# A nanobody against a Bacteroidota DUF2750 protein

The surface that this nanobody covered on its target, a DUF2750 domain-containing protein from Bacteroidota, was largely helical and rich in acidic and aliphatic side chains, with neighbouring strands and loops completing the site.

Target sequence: MITKEEVASVSQLDAFARYKYFIKRVADSETIYSLSKNNELALAEIDGMKLVSIWSAPEFAKECAVNEWTDYSVIKLSLDDFKEEVGILISENAYLINVFSIKDKTGFVVKWEELWRDIDDELDEYI

Starting nanobody: QVQLVESGGGVVQAGGSLRLSCAASGSSEKELYMAWYRQAPGNVRRLVAAILSKHGLTNYEDSVRGRFTISRDNAENTVSLQMNSLKPEDTAIYYCNVFYFDPGNREDTYSWGQGTQVTVSS

All structures and effects on binding came from computational prediction, and none was measured. Residues are numbered sequentially along each chain, without an antibody numbering scheme. Each variant was made from, and compared with, the best design so far, called the reference.

## G56Y and T58Y

Introducing G56Y and T58Y was predicted to lower binding sharply. In the binder's CDR2, Gly56 had grazed the target's Asn39, and Thr58 had formed a backbone-to-backbone hydrogen bond with it. The variant could not be placed reliably, so crowding by two rings was only a possible explanation.

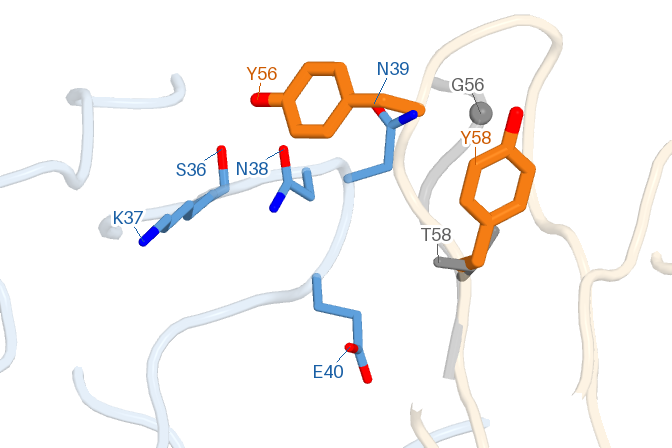
G56Y and T58Y laid onto the earlier pose near target residues Ser36 to Glu40, with old side chains gray, new ones orange and the target blue. Dashes in these pictures mark polar contacts in a single prediction; the text follows the consensus of the predictions, so the two can differ.

## L32Y and G56S

Between the reference and the L32Y/G56S variant, neither was the better predicted binder. In CDR1, Tyr32 lay against the target's Glu84 and Glu85, where leucine had only brushed Glu85. Ser56, like glycine, hardly reached the target's Asn39. The added contact brought no evident benefit.

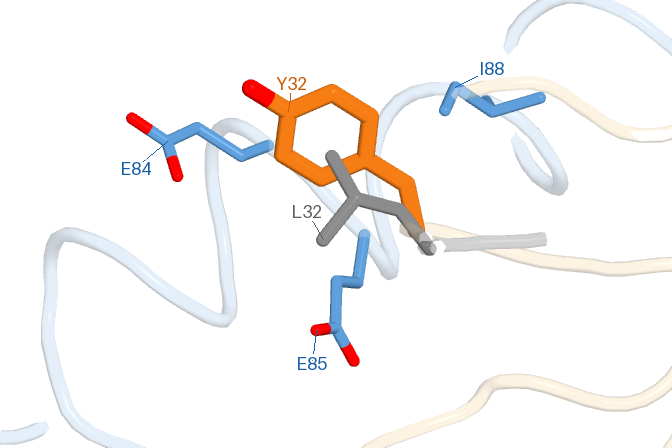
L32Y with target residues Glu84, Glu85 and Ile88.

## Y33E and L57F

The Y33E/L57F mutant looked about even with the reference in predicted binding. Glu33 gave up tyrosine's packing against the target's Ile88 and Leu89 and put a negative charge near its Glu92. In CDR2, Phe57 kept the target's Leu41 and Ile75 but traded Asn39 for Leu77 and Leu89. Extra hydrophobic contact may have offset the repulsion.

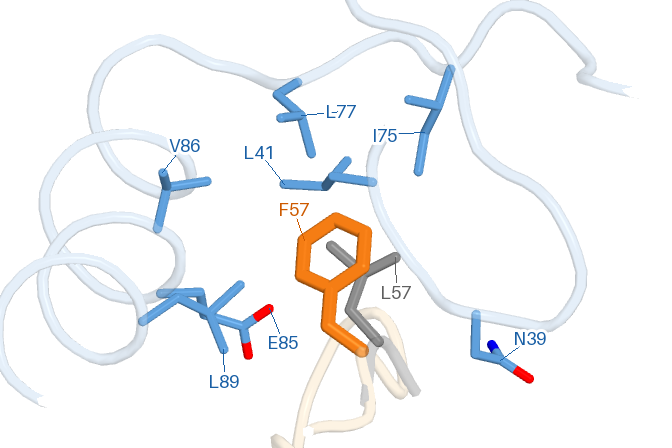
L57F with target residues Asn39, Leu41, Ile75, Leu77 and Leu89.

## Y33S and G56P

The sequence containing Y33S and G56P was predicted to bind more tightly, and became the reference. Ser33 exchanged packing on the target's Ile88 and Leu89 for a hydrogen bond to its Glu85, which also gained one from the binder's Ser53. Small hydroxyl side chains suit a carboxylate, donating hydrogen bonds without much bulk. Pro56 remained at the margin of the target's Asn39 but may have stiffened CDR2; the two contributions were not separated.

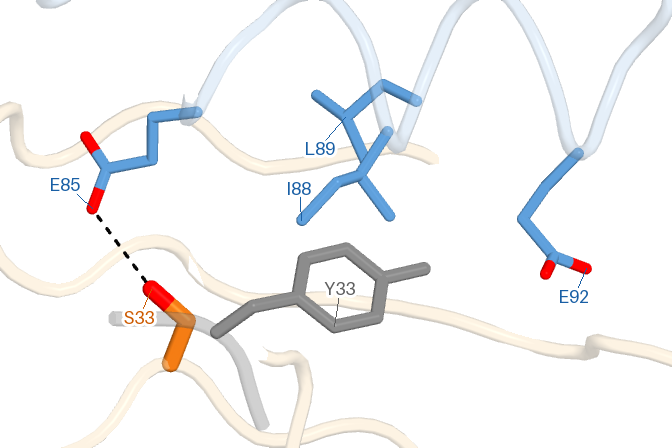
Y33S with target residues Glu85, Ile88, Leu89 and Glu92.

## S33H and H55R

For predicted binding, S33H with H55R was strongly detrimental. Ser33 had bonded to the target's Glu85, while His55 in CDR2 had rested on its Leu77 and Asp81 and hydrogen-bonded to the latter. No dependable pose emerged. Arginine might seem suited to an acidic surface, but either replacement may have fitted poorly.

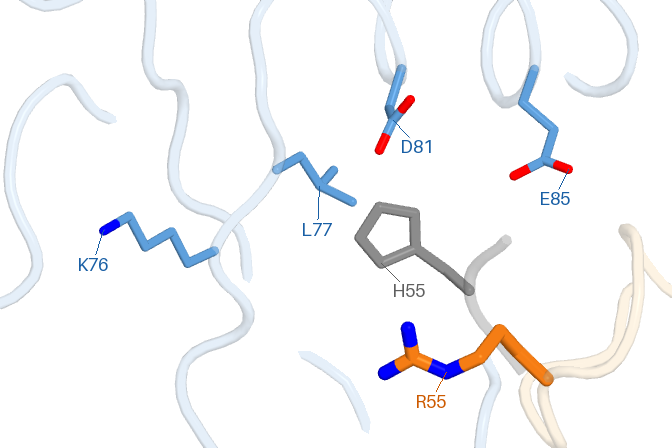
H55R laid onto the earlier pose, with target residues Lys76, Leu77, Asp81 and Glu85.

## L32I and D108Y

When L32I and D108Y were introduced, predicted binding improved, and both were carried forward. Binder position 32 made no stable contact before or after. In CDR3, Asp108 had made none either, but Tyr108 lay across the target's Glu84, Gly87 and Ile88 and hydrogen-bonded to the backbone of Lys83 and Ile88. Glycine leaves room for a ring on a helix surface, making Tyr108 the likelier contributor, although it was not tested alone.

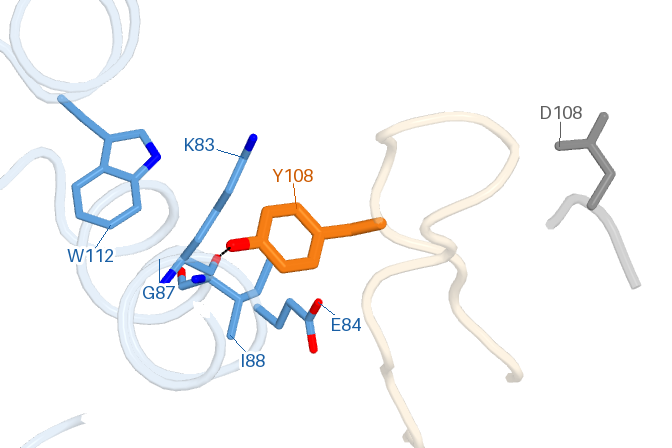
D108Y, with the old binder laid onto the new pose, beside target residues Lys83, Glu84, Gly87 and Ile88.

## K30R and L52F

Introducing K30R and L52F was predicted to lower binding. CDR1 position 30 had no lasting contact with either side chain. In CDR2, Leu52 had nestled against the target's Glu85, Val86 and Leu89; phenylalanine exchanged Val86 for Ile88, and the binder's Ser33 lost its bond to Glu85. The ring apparently disturbed a close fit.

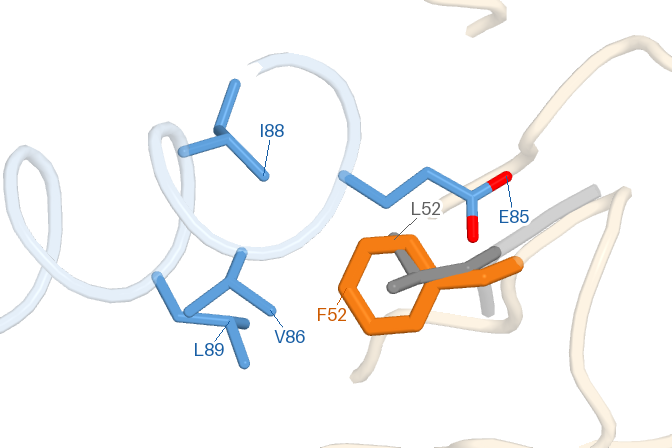
L52F with target residues Glu85, Val86, Ile88 and Leu89.

## L52F and P56G

Of the reference and the L52F/P56G variant, the reference was by far the better predicted binder. Phe52 again missed the target's Val86, and Glu85 lost both its bond to the binder's Ser33 and its bond to the backbone of Ser53. Gly56 skimmed the target's Asn39 as proline had, so contacts revealed no role for it.

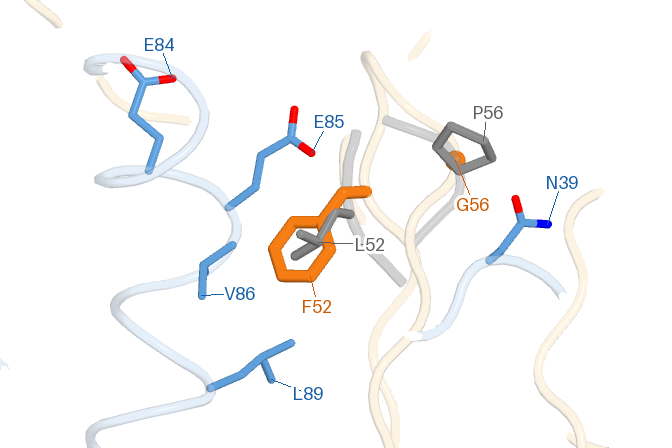
L52F and P56G with target residues Asn39, Glu85, Val86 and Leu89.

## L57Y and T58Y

The L57Y/T58Y mutant looked like a large step backward in predicted binding. Tyr57 touched the target's Ser36, Asn39 and Ile75 but left Leu41. Tyr58 kept the backbone pairing with Asn39 and added packing there. However, the binder's Asn59 lost its hydrogen bonds to the target's Asn93 and Tyr95, suggesting that the rings displaced this stretch of CDR2.

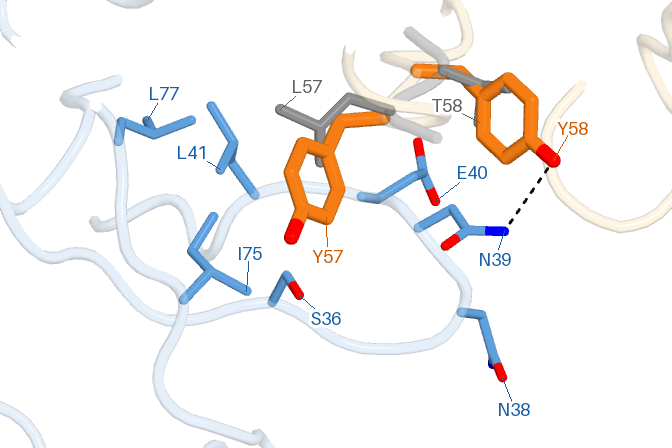
L57Y and T58Y with target residues Ser36, Asn39, Leu41 and Ile75.

## L52F and T58I

The sequence containing L52F and T58I was predicted to bind much more loosely. Phe52 once more lost the target's Val86, and the bond from the binder's Ser33 to Glu85 disappeared. Ile58 retained backbone pairing with the target's Asn39, replacing threonine's additional hydrogen bond with packing. The binder's Asn59 also released the target's Tyr95.

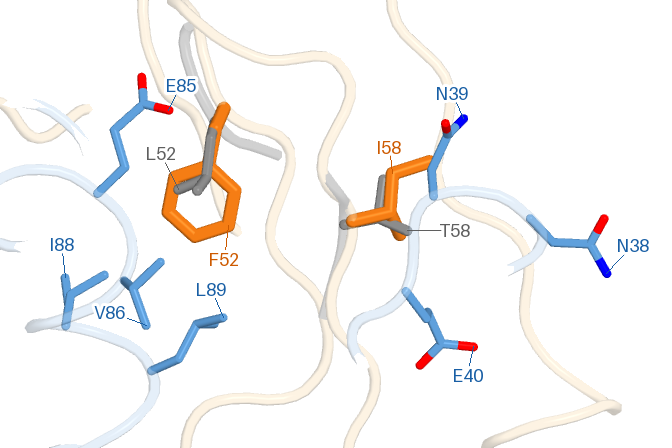
L52F and T58I with target residues Asn39, Glu85, Val86 and Leu89.

## P56G and T58I

As far as predicted binding went, P56G with T58I was neutral. Gly56 stayed peripheral, while Ile58 kept the backbone bond to the target's Asn39 and leaned on Asn39 and Glu40. Both mutations had accompanied L52F in heavy losses, so their tolerance here pointed to Phe52 as the main liability.

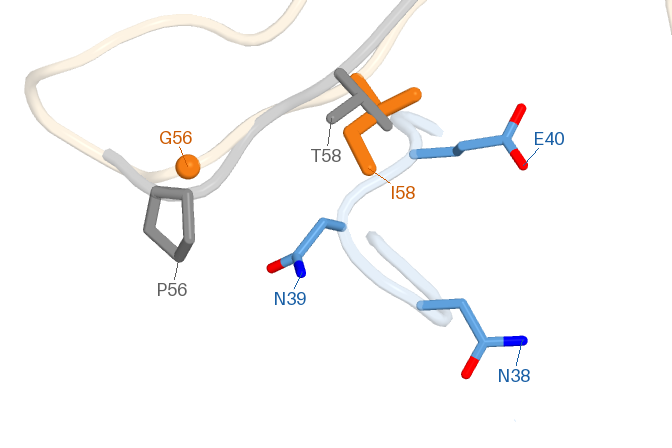
P56G and T58I with target residues Asn38, Asn39 and Glu40.

## L52Y and K54H

When L52Y and K54H were introduced, predicted binding weakened greatly. Tyr52 kept only the target's Glu85, abandoning Val86 and Leu89. In CDR2, Lys54 had formed salt bridges with the target's Asp81 and Glu84; the mostly uncharged histidine offered hydrogen bonds to Asp81 and Glu85 instead. Lost hydrophobic contact and lost charge pairing could both have mattered.

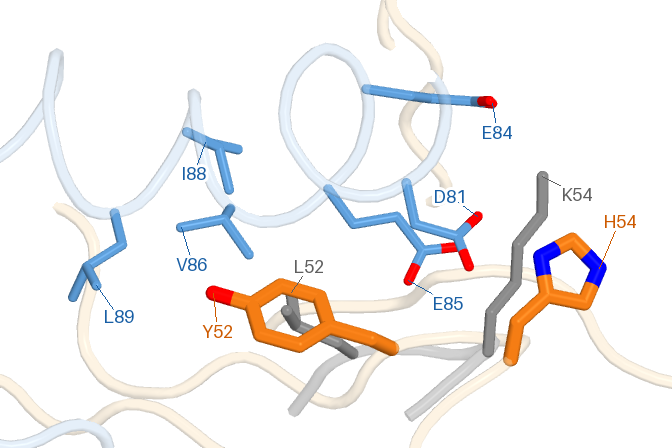
L52Y and K54H with target residues Asp81, Glu84, Glu85, Val86 and Leu89.

## H55E and N59F

Introducing H55E and N59F was predicted to reduce binding. Glu55 still touched the target's Leu77, but faced Asp81 with a like charge where histidine had made a hydrogen bond. In CDR2, Phe59 kept contact with the target's Leu89 but could not reproduce asparagine's bonds to Asn93 and Tyr95. Either polar mismatch might have been responsible.

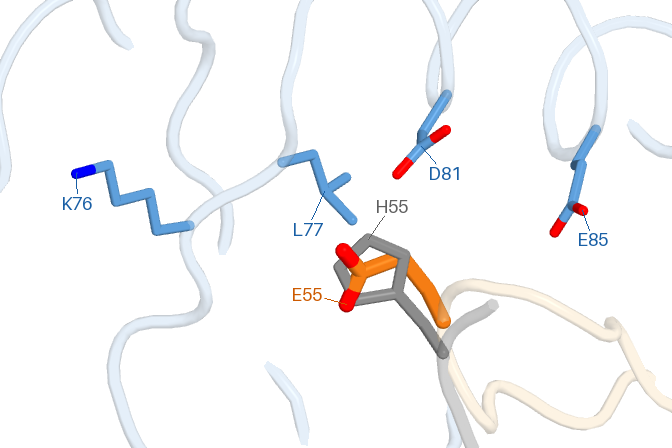
H55E with target residues Lys76, Leu77, Asp81 and Glu85.

## L52K and K54H

Against the L52K/K54H variant, the reference was much the stronger predicted binder. The variant yielded no trustworthy pose. Plausibly, Lys52 brought a charge to the target's nonpolar Val86 and Leu89, while His54 removed one that had paired with its Asp81 and Glu84.

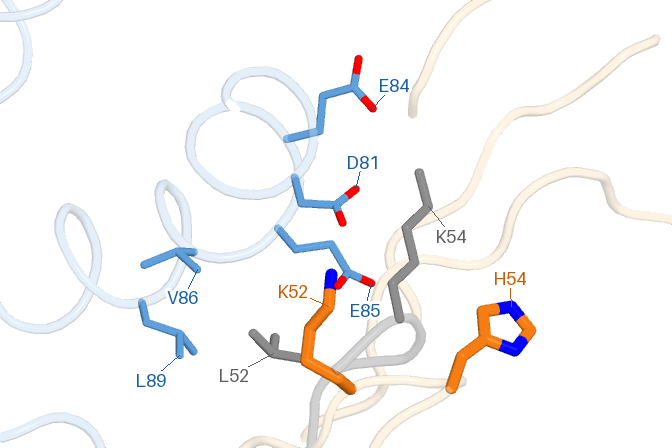
L52K and K54H laid onto the earlier pose, with target residues Asp81, Glu84, Glu85, Val86 and Leu89.

## L57V and R106L

The L57V/R106L mutant appeared to leave predicted binding where it was. The shorter Val57 held the target's Leu41 but no longer reached Asn39 or Ile75. In CDR3, Leu106 made no persistent contact, though it removed arginine's positive charge from near the target's Lys83. The effects may have cancelled, or both may have been small.

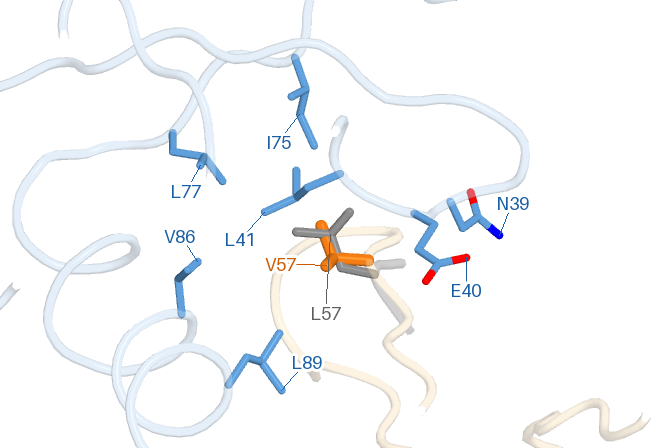
L57V with target residues Asn39, Leu41 and Ile75.

## H55T and F101W

The sequence containing H55T and F101W was predicted to bind more tightly, and became the reference. Thr55 preserved packing on the target's Leu77 and Asp81, and replaced the hydrogen bond to Asp81 with side-chain and backbone bonds to Glu85. In CDR3, the broader Trp101 covered the target's Lys83 as well as Glu84, which phenylalanine had already touched. Either gain, or both, could explain the result.

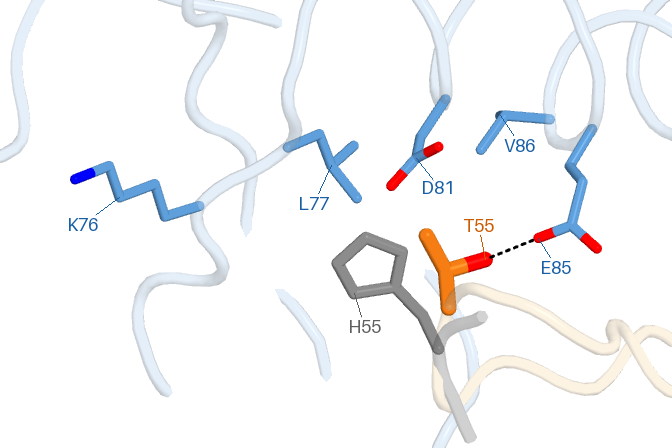
H55T with target residues Leu77, Asp81 and Glu85.

## S53R and N59I

In terms of predicted binding, S53R with N59I was detrimental. In CDR2, Arg53 kept the backbone bond to the target's Glu85 but lost serine's side-chain bond and formed no salt bridge. Ile59 met the target's Leu41 and Leu89 at the expense of bonds to Asn93 and Tyr95, and the framework's Tyr37 and Leu47 left the target's Glu92. Added packing apparently did not repay these losses.

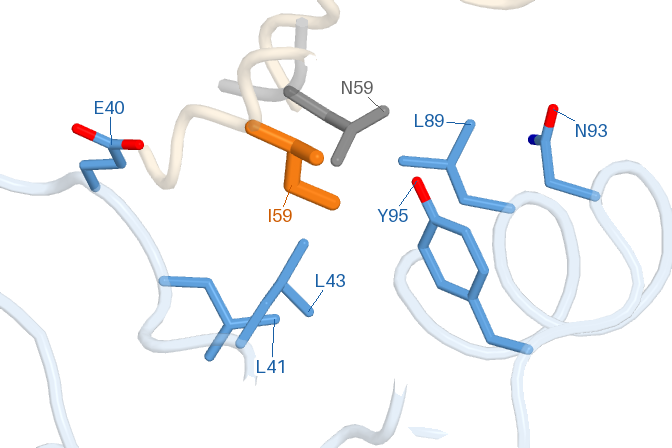
N59I with target residues Leu41, Leu89, Asn93 and Tyr95.

## S53L and L57F

When S53L and L57F were introduced, predicted binding fell steeply. Leu53 lost both of serine's hydrogen bonds to the target's Glu85, and the binder's Ser33 lost its own. Phe57 left the target's Asn39 and added Leu77 and Val86. Since L57F had been tolerated earlier, albeit in another background, disruption around Glu85 was the likelier cause.

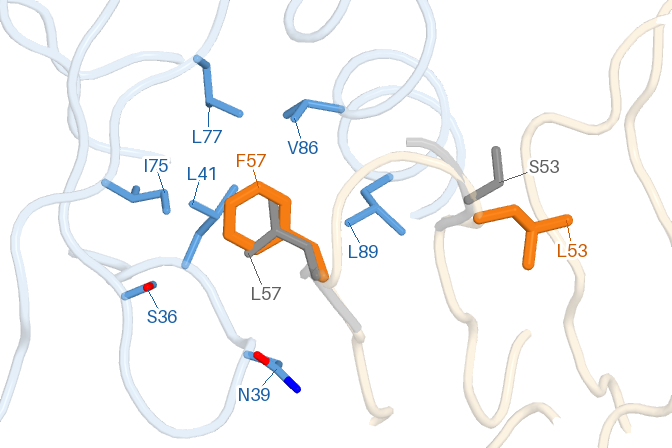
S53L and L57F with target residues Leu41, Ile75, Leu77 and Val86.

## What the target wanted from a binder

The best design carried L32I, Y33S, H55T, G56P, F101W and D108Y. It had a confidently modelled interface and was predicted to bind far better than the starting nanobody.

Final nanobody: QVQLVESGGGVVQAGGSLRLSCAASGSSEKEISMAWYRQAPGNVRRLVAAILSKTPLTNYEDSVRGRFTISRDNAENTVSLQMNSLKPEDTAIYYCNVFYWDPGNREYTYSWGQGTQVTVSS

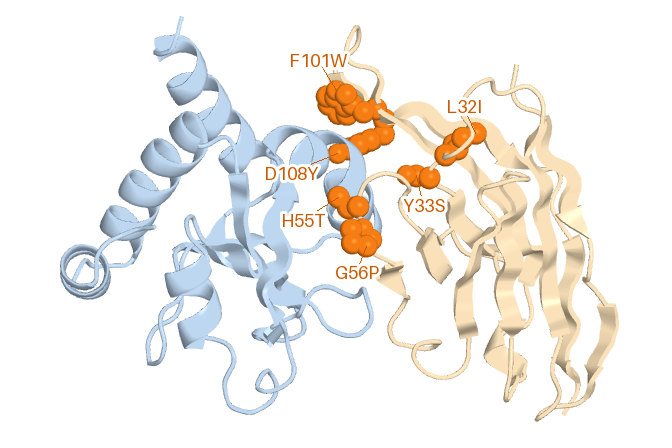
The final complex, with the target pale blue, the binder pale orange and side chains that differ from the start as orange spheres.

The predictions favored small hydroxyl side chains at binder positions 33, 53 and 55, converging on the target's Glu85, with Lys54 supplying positive charge beside its Asp81 and Glu84. They favored leucine at binder position 52, against the target's Val86 and Leu89, and asparagine at 59, bonded to its Asn93 and Tyr95. Large aromatics at binder positions 101 and 108 suited the helical surface from the target's Lys83 to Ile88. Binder positions 56 to 58 allowed some variation, with position 57 hydrophobic and position 58 paired by its backbone to the target's Asn39.

The changes to avoid were rings or lysine at binder position 52, bulk at 53, histidine at 54, charge at 55, tyrosine at 58 and nonpolar residues at 59. Because mutations came in pairs, each of these preferences remained an inference from the predicted outcomes.